# Mutating a minibinder against flavodoxin

The target is bacterial flavodoxin: MQVGLFYGTNTGNTETVAQMLAEELKSSGFEVDVLDMASAAVDDMSGFDNIIIACPTWNDGELQDDWDAVFAEFERFDFSGKKVAFLGLGDQDGYPDNFLDALGTLAKPVLKNGGTIVGYWSTDGYDFSESTAIGENGKFYGLGIDQDNQEDLTEERIKTWVAQLKSEF

The starting minibinder is: MTELERAKQRGLEYLEEAEKEGTLRAYGRAFRDLYLENKDNLPLFYQAADYMFEKLEEAGIKPSRQ

A model of the two together, with the target as the first chain:
């Protein structure tokens, strides 16, 4: 099964987590293409039926710079027939009112434009105040990773999420 | 200059450019610019980035680390 993993990073942390995810996906039988949004285009997503979007939340709920730069193109992209999973990095202690907000910002155009979100993730185990990344089903639109406060949970969360994605892609 | 000293100096140059705007988002871009120059040597980038975070902390500025 082929997956396109598109990430944006300012500090390299999202790339590090995206590579951990890519390794787990490959060991679980996925064929994974990893694309850095600094050089990729939104139209590159047209080559994949299964897409993973990795985006950290910056400051008070802002998109990472490369995702922000392509957001207008992203908002109009046709996601019909595509399954999209989200991986978000956030700091639940430092930014408790904006935890994973970038996932909410990116998930809404996917839903509006015909995409199917897979990989919904429980909010259990996180300690935050507010997030725009929670869907109508009460779950995060995707996997939340907190390298600042919960780094020791990252590997297990990735393994669990990949097992979930094997059934949902 | 060592490779690390050169990367740290480049990081400081990006922080000086960001200071002209003076926003947390501009400081975040300084890290992105250095990251892009050093994608083939992430351990080097992380050391220079740690130095940049130290300098911002000395100035009372704390952008996201994600």
């Amino acid at each position: 099964m082929q997956v396109g993993l598109f990430y944006g990073t300012n500090t390299g942390n999202t790339e590090t987590v995206a590579q951990m995810l890519a390794e787990e996906l490959k060991s679980s039988g996925f064929e994974v293409d990893v694309l850095d949004m600094a050089s990729a285009a939104v139209d590159d997503m047209s080559g994949f039926d299964n897409i993973i979007i990795a985006c950290p939340t910056w400051n008070d709920g802002e998109l990472q710079d490369d995702w922000d730069a392509v957001f207008a193109e992203f908002e109009r992209f046709d996601f019909s027939g595509k399954k999209v999973a989200f991986l978000g990095l956030g700091d639940q202690d430092g930014y408790p009112d904006n935890f994973l907000d970038a996932l909410g910002t990116l998930a809404k155009p996917v839903l509006k434009n015909g995409g199917t979100i897979v990989g919904y993730w429980s909010t259990d185990g996180y300690d935050f105040s507010e997030s725009t990344a929670i869907g109508e089903n009460g779950k995060f639109y995707g996997l939340g990773i907190d390298q600042d406060n919960q780094e020791d949970l990252t590997e297990e969360r990735i393994k669990t999420w990949v097992a979930q994605l094997k059934s949902e892609f | 200059m060592t490779e690390l000293e050169r990367a740290k100096q480049r990081g400081l140059e990006y922080l000086e450019e960001a200071e002209k705007e003076g926003t947390l988002r501009a400081y975040g871009r300084a890290f992105r610019d250095l990251y892009l120059e050093n994608k083939d040597n992430l351990p080097l980038f992380y050391q220079a980035a740690d130095y940049m975070f130290e300098k911002l902390e000395e100035a009372g500025i704390k952008p996201s680390r994600q």

All structures and binding outcomes here are computational predictions, and none has been measured.

## Design 1: R29N/Y46S

R29N/Y46S is predicted to be a large loss for binding relative to the template, the best design so far, which is currently the starting sequence. In the template, Arg29 on binder helix 2 forms a salt bridge with target Asp65. Tyr46 on helix 3 rests against target Gly12 and hydrogen-bonds to its backbone and to target Thr16. The mutations remove a charge and a ring together, and the variant cannot be placed reliably, so their costs cannot be separated.

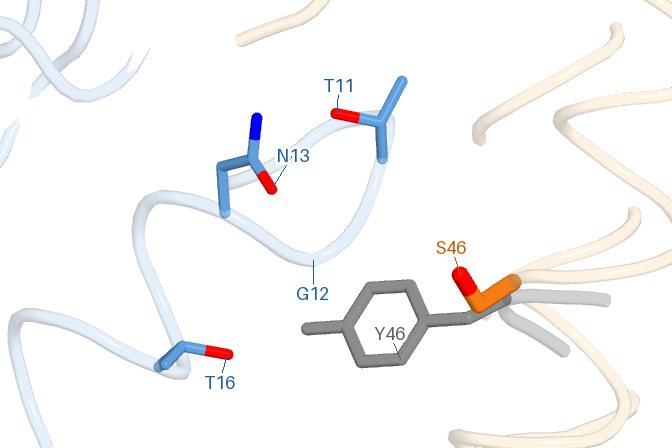
Y46S near target Thr11, Gly12, Asn13 and Thr16, with the old side chain gray, the new one orange and target residues blue. Throughout, dashed lines are the polar contacts of just the one model drawn; only those that persist from model to model count as bonds in the text.

## Design 2: R29Y/R32Q

The predicted effect of R29Y/R32Q on binding is strongly negative. Binder Arg32 normally lies against target Asn10, Asp65 and Asp66, with a salt bridge to Asp66 and a main-chain hydrogen bond to Asn10. No dependable complex emerges, plausibly because two neutral replacements leave this acidic patch short of positive partners.

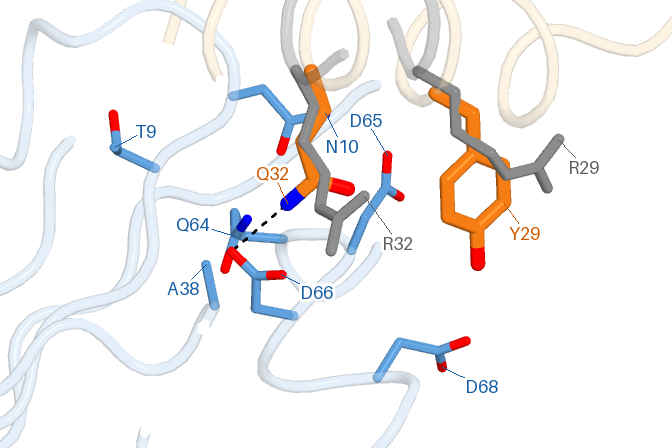
R29Y/R32Q with target residues including Asn10, Asp65, Asp66 and Asp68.

## Design 3: L42Y/F45Y

With L42Y/F45Y in place, the target is expected to be engaged far worse than by the template. Binder Leu42 only grazes target Glu15, whereas binder Phe45 sits against target Thr11. Both mutations add bulk and a hydroxyl, which may be hard to accommodate, but without a trustworthy binding geometry neither can be singled out.

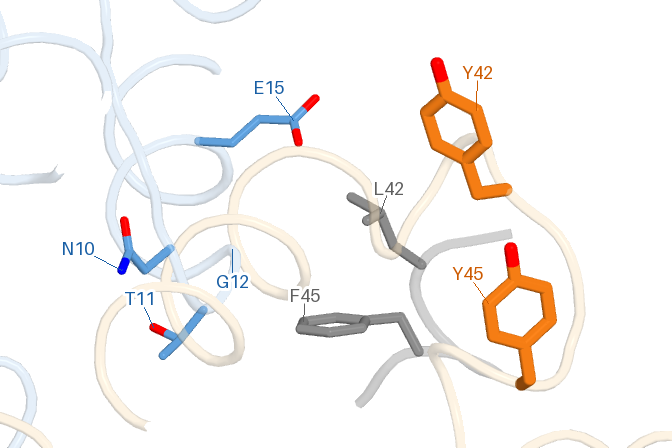
L42Y/F45Y laid onto the template's pose, beside target Asn10, Thr11, Gly12 and Glu15.

## Design 4: G28A

The computed verdict on G28A is reduced binding. The backbone of binder Gly28 hydrogen-bonds to target Asn10, so helix 2 comes very close to the target here. Alanine could make the same bond in principle, but its methyl group may obstruct that approach. The variant's placement is too uncertain to confirm a clash.

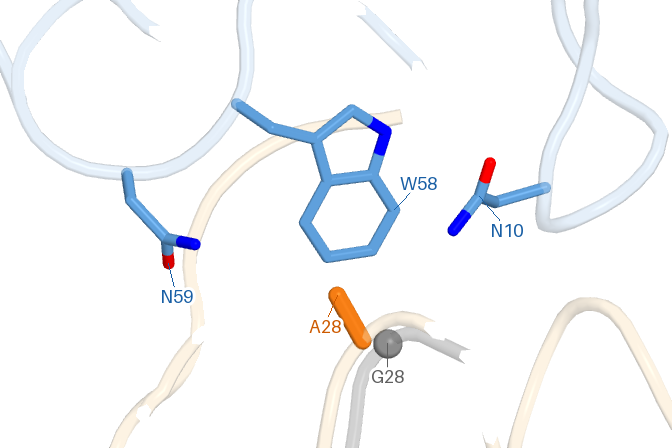
G28A with target Asn10, Trp58 and Asn59.

## Design 5: R29Y/Q66D

Variant R29Y/Q66D has lower predicted affinity than the template. The binder's terminal Gln66 nestles against target Leu89 and Gly90 and hydrogen-bonds to target Thr11, Asp148 and the Gly90 backbone. Aspartate is shorter and could be repelled by Asp148, while tyrosine at binder position 29 cannot keep the salt bridge to target Asp65. Either could matter, and the new contacts are unresolved.

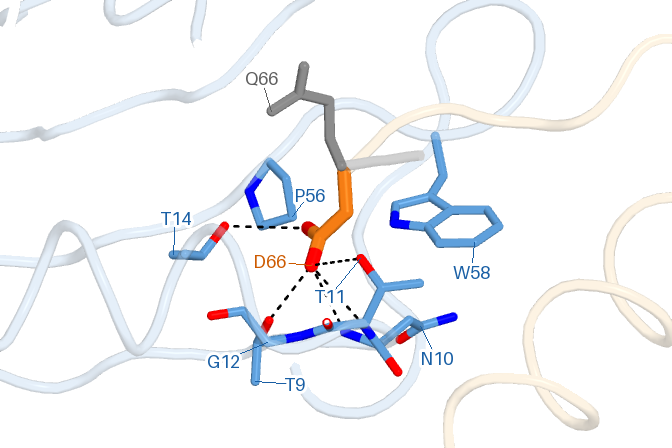
Q66D with target residues including Thr11, Thr14, Pro56 and Trp58.

## Design 6: F45E

The F45E variant is modelled as a severely impaired binder. It trades the ring that covers target Thr11 for a carboxylate, and no convincing docked arrangement results. Losing nonpolar contact while bringing negative charge toward an acidic protein is a likely explanation.

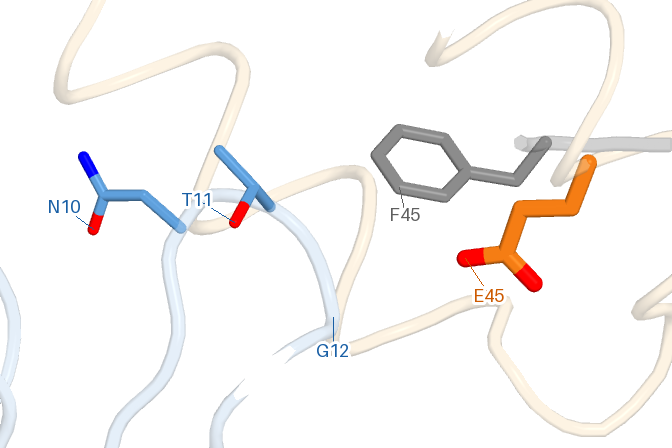
F45E superimposed on the template's pose, near target Asn10, Thr11 and Gly12.

## Design 7: L36I

L36I is predicted to be roughly binding-neutral, and the template stays. Leucine and isoleucine at this helix 2 position both just brush target Ala38. Binder Arg32 loses its packing against target Asp65 and Asp66, apparently at little cost.

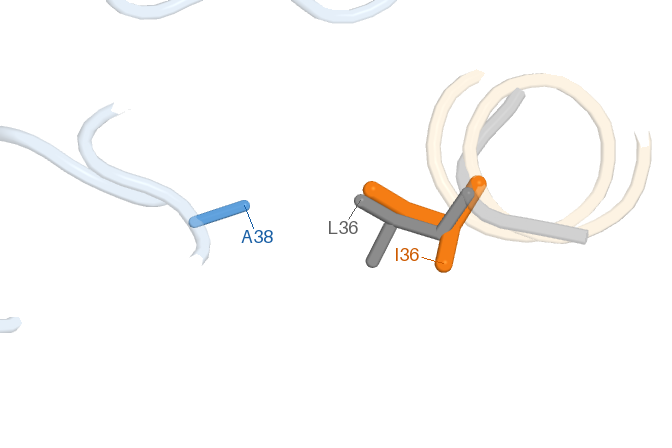
L36I beside target Ala38.

## Design 8: R32G

The effect of R32G on computed binding is strongly negative. Glycine removes the side chain that pairs with target Asp66 and contacts target Asn10 and Asp65, and the complex is no longer well defined. This single mutation shows that Arg32 matters in its own right, although glycine may also loosen helix 2.

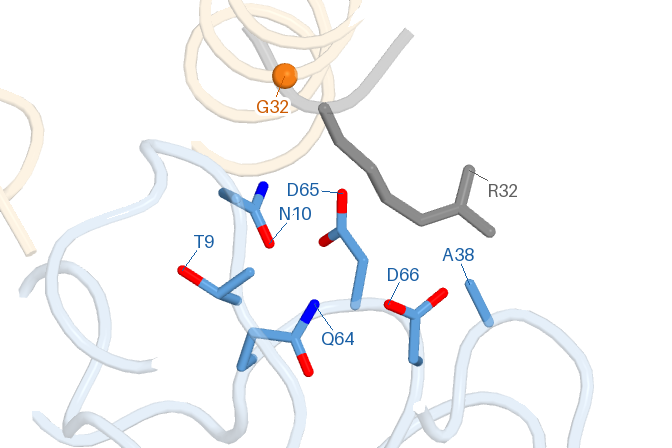
R32G with target residues including Asn10, Asp65 and Asp66.

## Design 9: P63I

With P63I in place, the target is predicted to be engaged better, and this design becomes the template. Pro63, in the binder's C-terminal loop, makes only glancing contact with target Trp58, Asn59 and Tyr95. Isoleucine settles against Trp58, a good match of aliphatic and aromatic surfaces.

Its neighbours gain contacts too. Binder Lys62 now lies against target Tyr95 and hydrogen-bonds to the backbone of target Gly94, while the backbone of binder Ser64 bonds to Tyr95. Releasing proline's constraint may let the whole tail fit more closely.

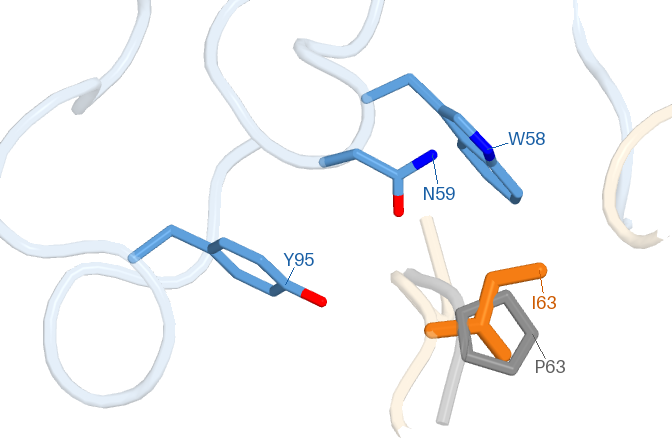
P63I with target Trp58, Asn59 and Tyr95.

## Design 10: R25Y

The verdict on R25Y is reduced predicted binding. Arg25 on binder helix 2 forms salt bridges with target Glu62, Asp65 and Asp68 and hydrogen-bonds to the backbone of target Leu63. Tyrosine merely skims those carboxylates, suggesting that this site rewards charge more than bulk.

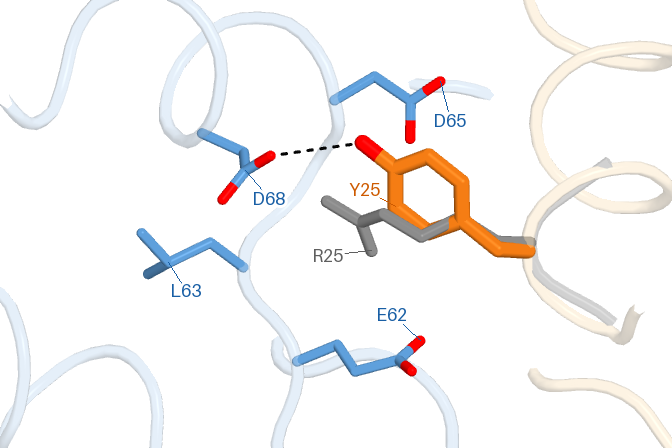
R25Y with target Glu62, Leu63, Asp65 and Asp68.

## Design 11: R25K

Variant R25K has a computed affinity similar to the template's and is not carried forward. Lysine keeps the salt bridges to target Asp65 and Asp68 but gives up the contacts with target Glu62 and Leu63. Set beside the tyrosine result, this suggests that positive charge supplies most of what the position contributes.

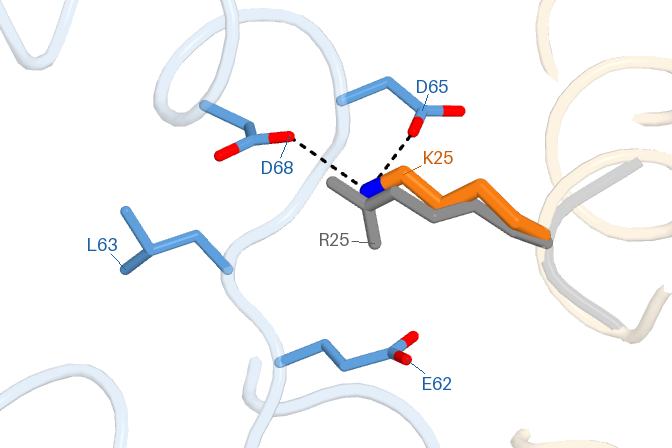
R25K with target Glu62, Leu63, Asp65 and Asp68.

## Design 12: A7L

The A7L variant is predicted to be an improved binder, so the mutation joins P63I in the template. Position 7 lies on binder helix 1, and neither residue makes a persistent contact with the target. The contacts therefore do not explain the gain, and better packing within the binder is only a possibility.

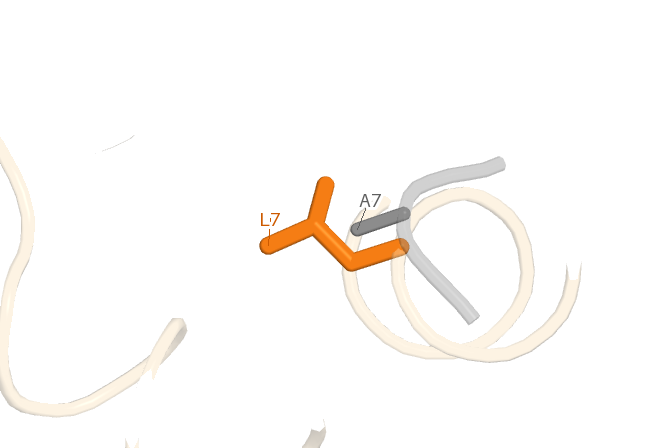
A7L, with no target residue close enough to be drawn.

## Design 13: F31Y/R32Q

F31Y/R32Q is a large loss for modelled binding. Binder Phe31 leans on target Thr11, where an added hydroxyl may fit poorly, and glutamine at binder position 32 cannot form the salt bridge to target Asp66. The variant has no reliable orientation on the target. Losing Arg32 is a reasonable suspect given R32G, but the share due to F31Y is unknown.

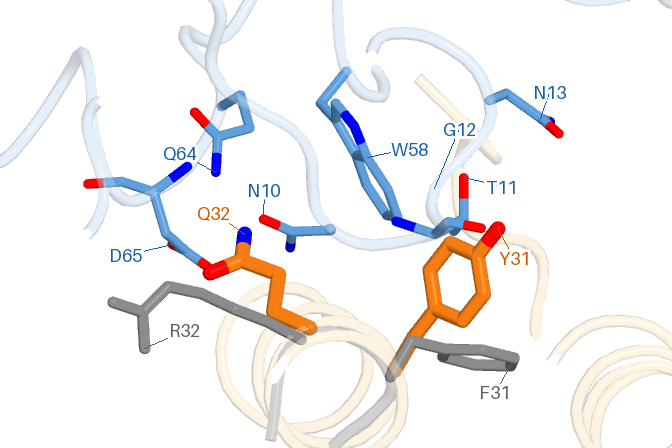
F31Y/R32Q laid onto the template's pose, with target residues including Asn10, Thr11, Trp58 and Asp65.

## Design 14: R32A/K62M

The expected effect of R32A/K62M on binding is strongly negative. Alanine removes the charge facing target Asp66, and methionine replaces the lysine that contacts target Gly94 and Tyr95. The new interface cannot be modelled with confidence. Since alanine suits helices, the result fits a need for the arginine side chain itself, though K62M may contribute.

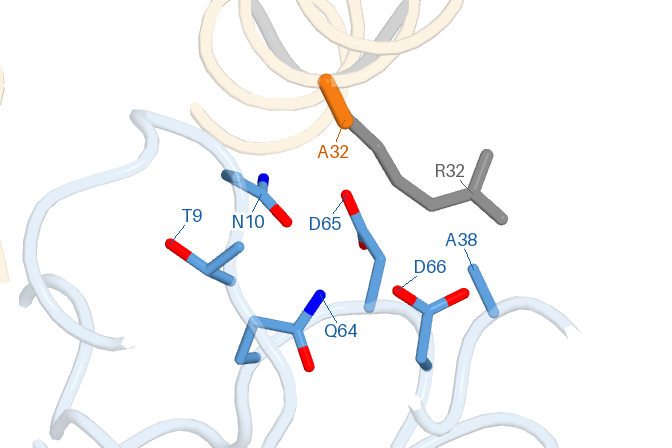
R32A superimposed on the template's pose, with target residues including Asn10, Asp65 and Asp66.

## Design 15: F45L

With F45L in place, the target is predicted to be engaged far worse than by the template. Leucine scarcely reaches target Thr11, and the tail's contacts change as well. Binder Ser64 loses hydrogen bonds to target Asn59, and the backbone of binder Arg65 loses its bond to Thr11.

New contacts, from binder Tyr35 to target Asn10 and from Ser64 to target Thr57 and Tyr95, do not compensate. In this template, the phenyl ring seems to help hold the wider interface in register.

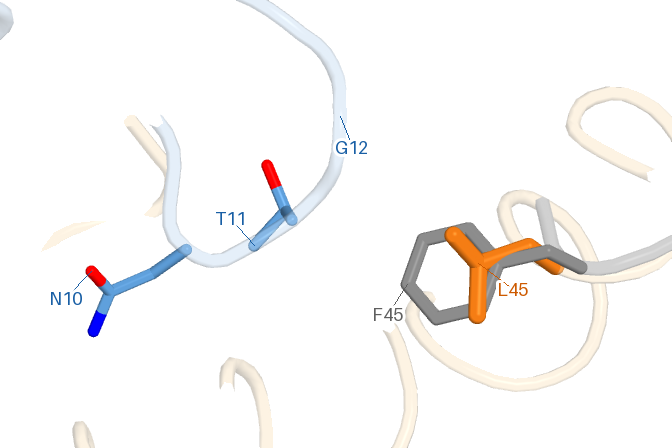
F45L with target Asn10, Thr11 and Gly12.

## Design 16: Y46F/A49R

The computed verdict on Y46F/A49R is improved binding, and both mutations enter the template. Binder Phe46 still covers target Gly12 but lacks tyrosine's hydrogen bonds to that residue and to target Thr16. One turn along helix 3, Ala49 has no lasting target contact, whereas arginine lies against target Thr11 and hydrogen-bonds to its backbone and to target Asn13. These new contacts could explain the gain, but neither mutation is tested alone.

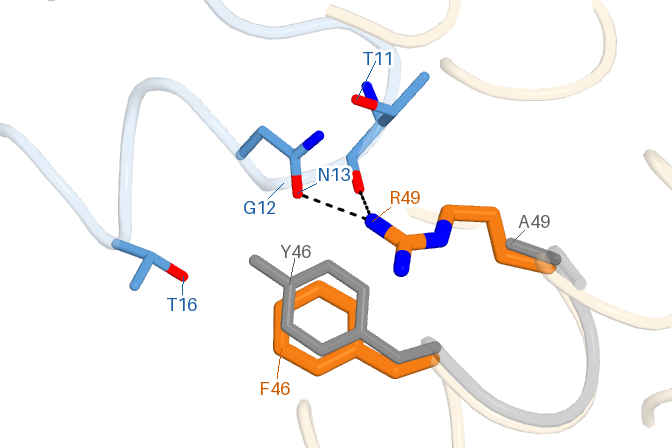
Y46F/A49R with target Thr11, Gly12, Asn13 and Thr16.

## Design 17: F45L

Variant F45L, made on the updated template, has similar predicted affinity to that template and is not kept. Leucine again makes only marginal contact with target Thr11, yet this time the tail loses no hydrogen bonds. The background differs from that of design 15 only by Y46F/A49R, so that pair appears to buffer the smaller side chain, perhaps because Arg49 gives the binder another hold on Thr11.

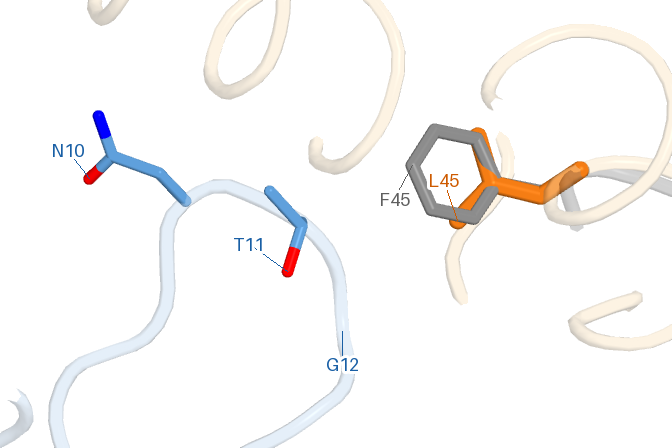
F45L beside target Asn10, Thr11 and Gly12.

## What the predictions favor

The best overall is design 16, which carries A7L/Y46F/A49R/P63I and is predicted to bind far better than the start, with a confidently modelled interface.

Its sequence is: MTELERLKQRGLEYLEEAEKEGTLRAYGRAFRDLYLENKDNLPLFFQARDYMFEKLEEAGIKISRQ

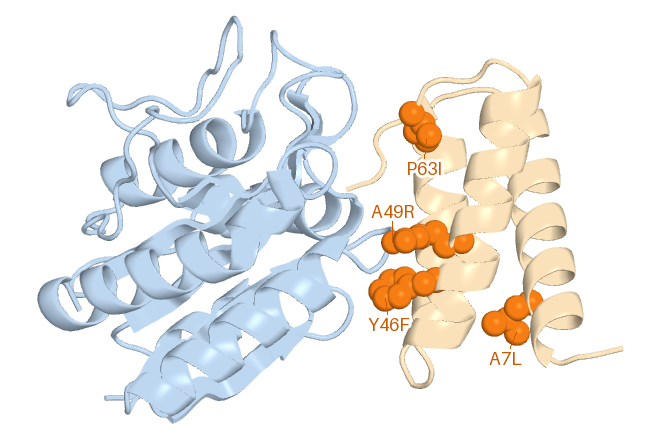
The final complex, with flavodoxin pale blue, the binder pale orange and the side chains of A7L/Y46F/A49R/P63I as orange spheres.

The predictions favor a binder that closely surrounds the target loop from Thr9 to Gly12. Binder Phe31, Phe45, Arg49 and Phe53 gather around target Thr11, while Gly28 sits by target Asn10. An aromatic ring at binder position 46 covers Gly12 and needs no hydroxyl, at least alongside Arg49. Nearby, binder Tyr35 hydrogen-bonds to target Tyr7, Glu15 and Asp36, and binder Lys39 pairs with Asp36, though neither is probed by mutation.

The target's acidic stretch from Glu62 to Asp68 favors positive partners: arginine at binder position 32 and arginine or lysine at 25. Binder Arg29 ends up touching target Asp65 without a salt bridge, and its individual importance is unknown. In the binder's tail, hydrophobic Ile63 suits target Trp58, with Lys62 and Ser64 through Gln66 supplying hydrogen bonds. Away from the interface, leucine is favored over alanine at binder position 7.

The predictions argue against replacing the binder's Arg32, removing the charge at 25, enlarging Gly28 or putting an acid at 45. Phenylalanine is the safest choice at 45, where leucine is tolerated only with Y46F/A49R present.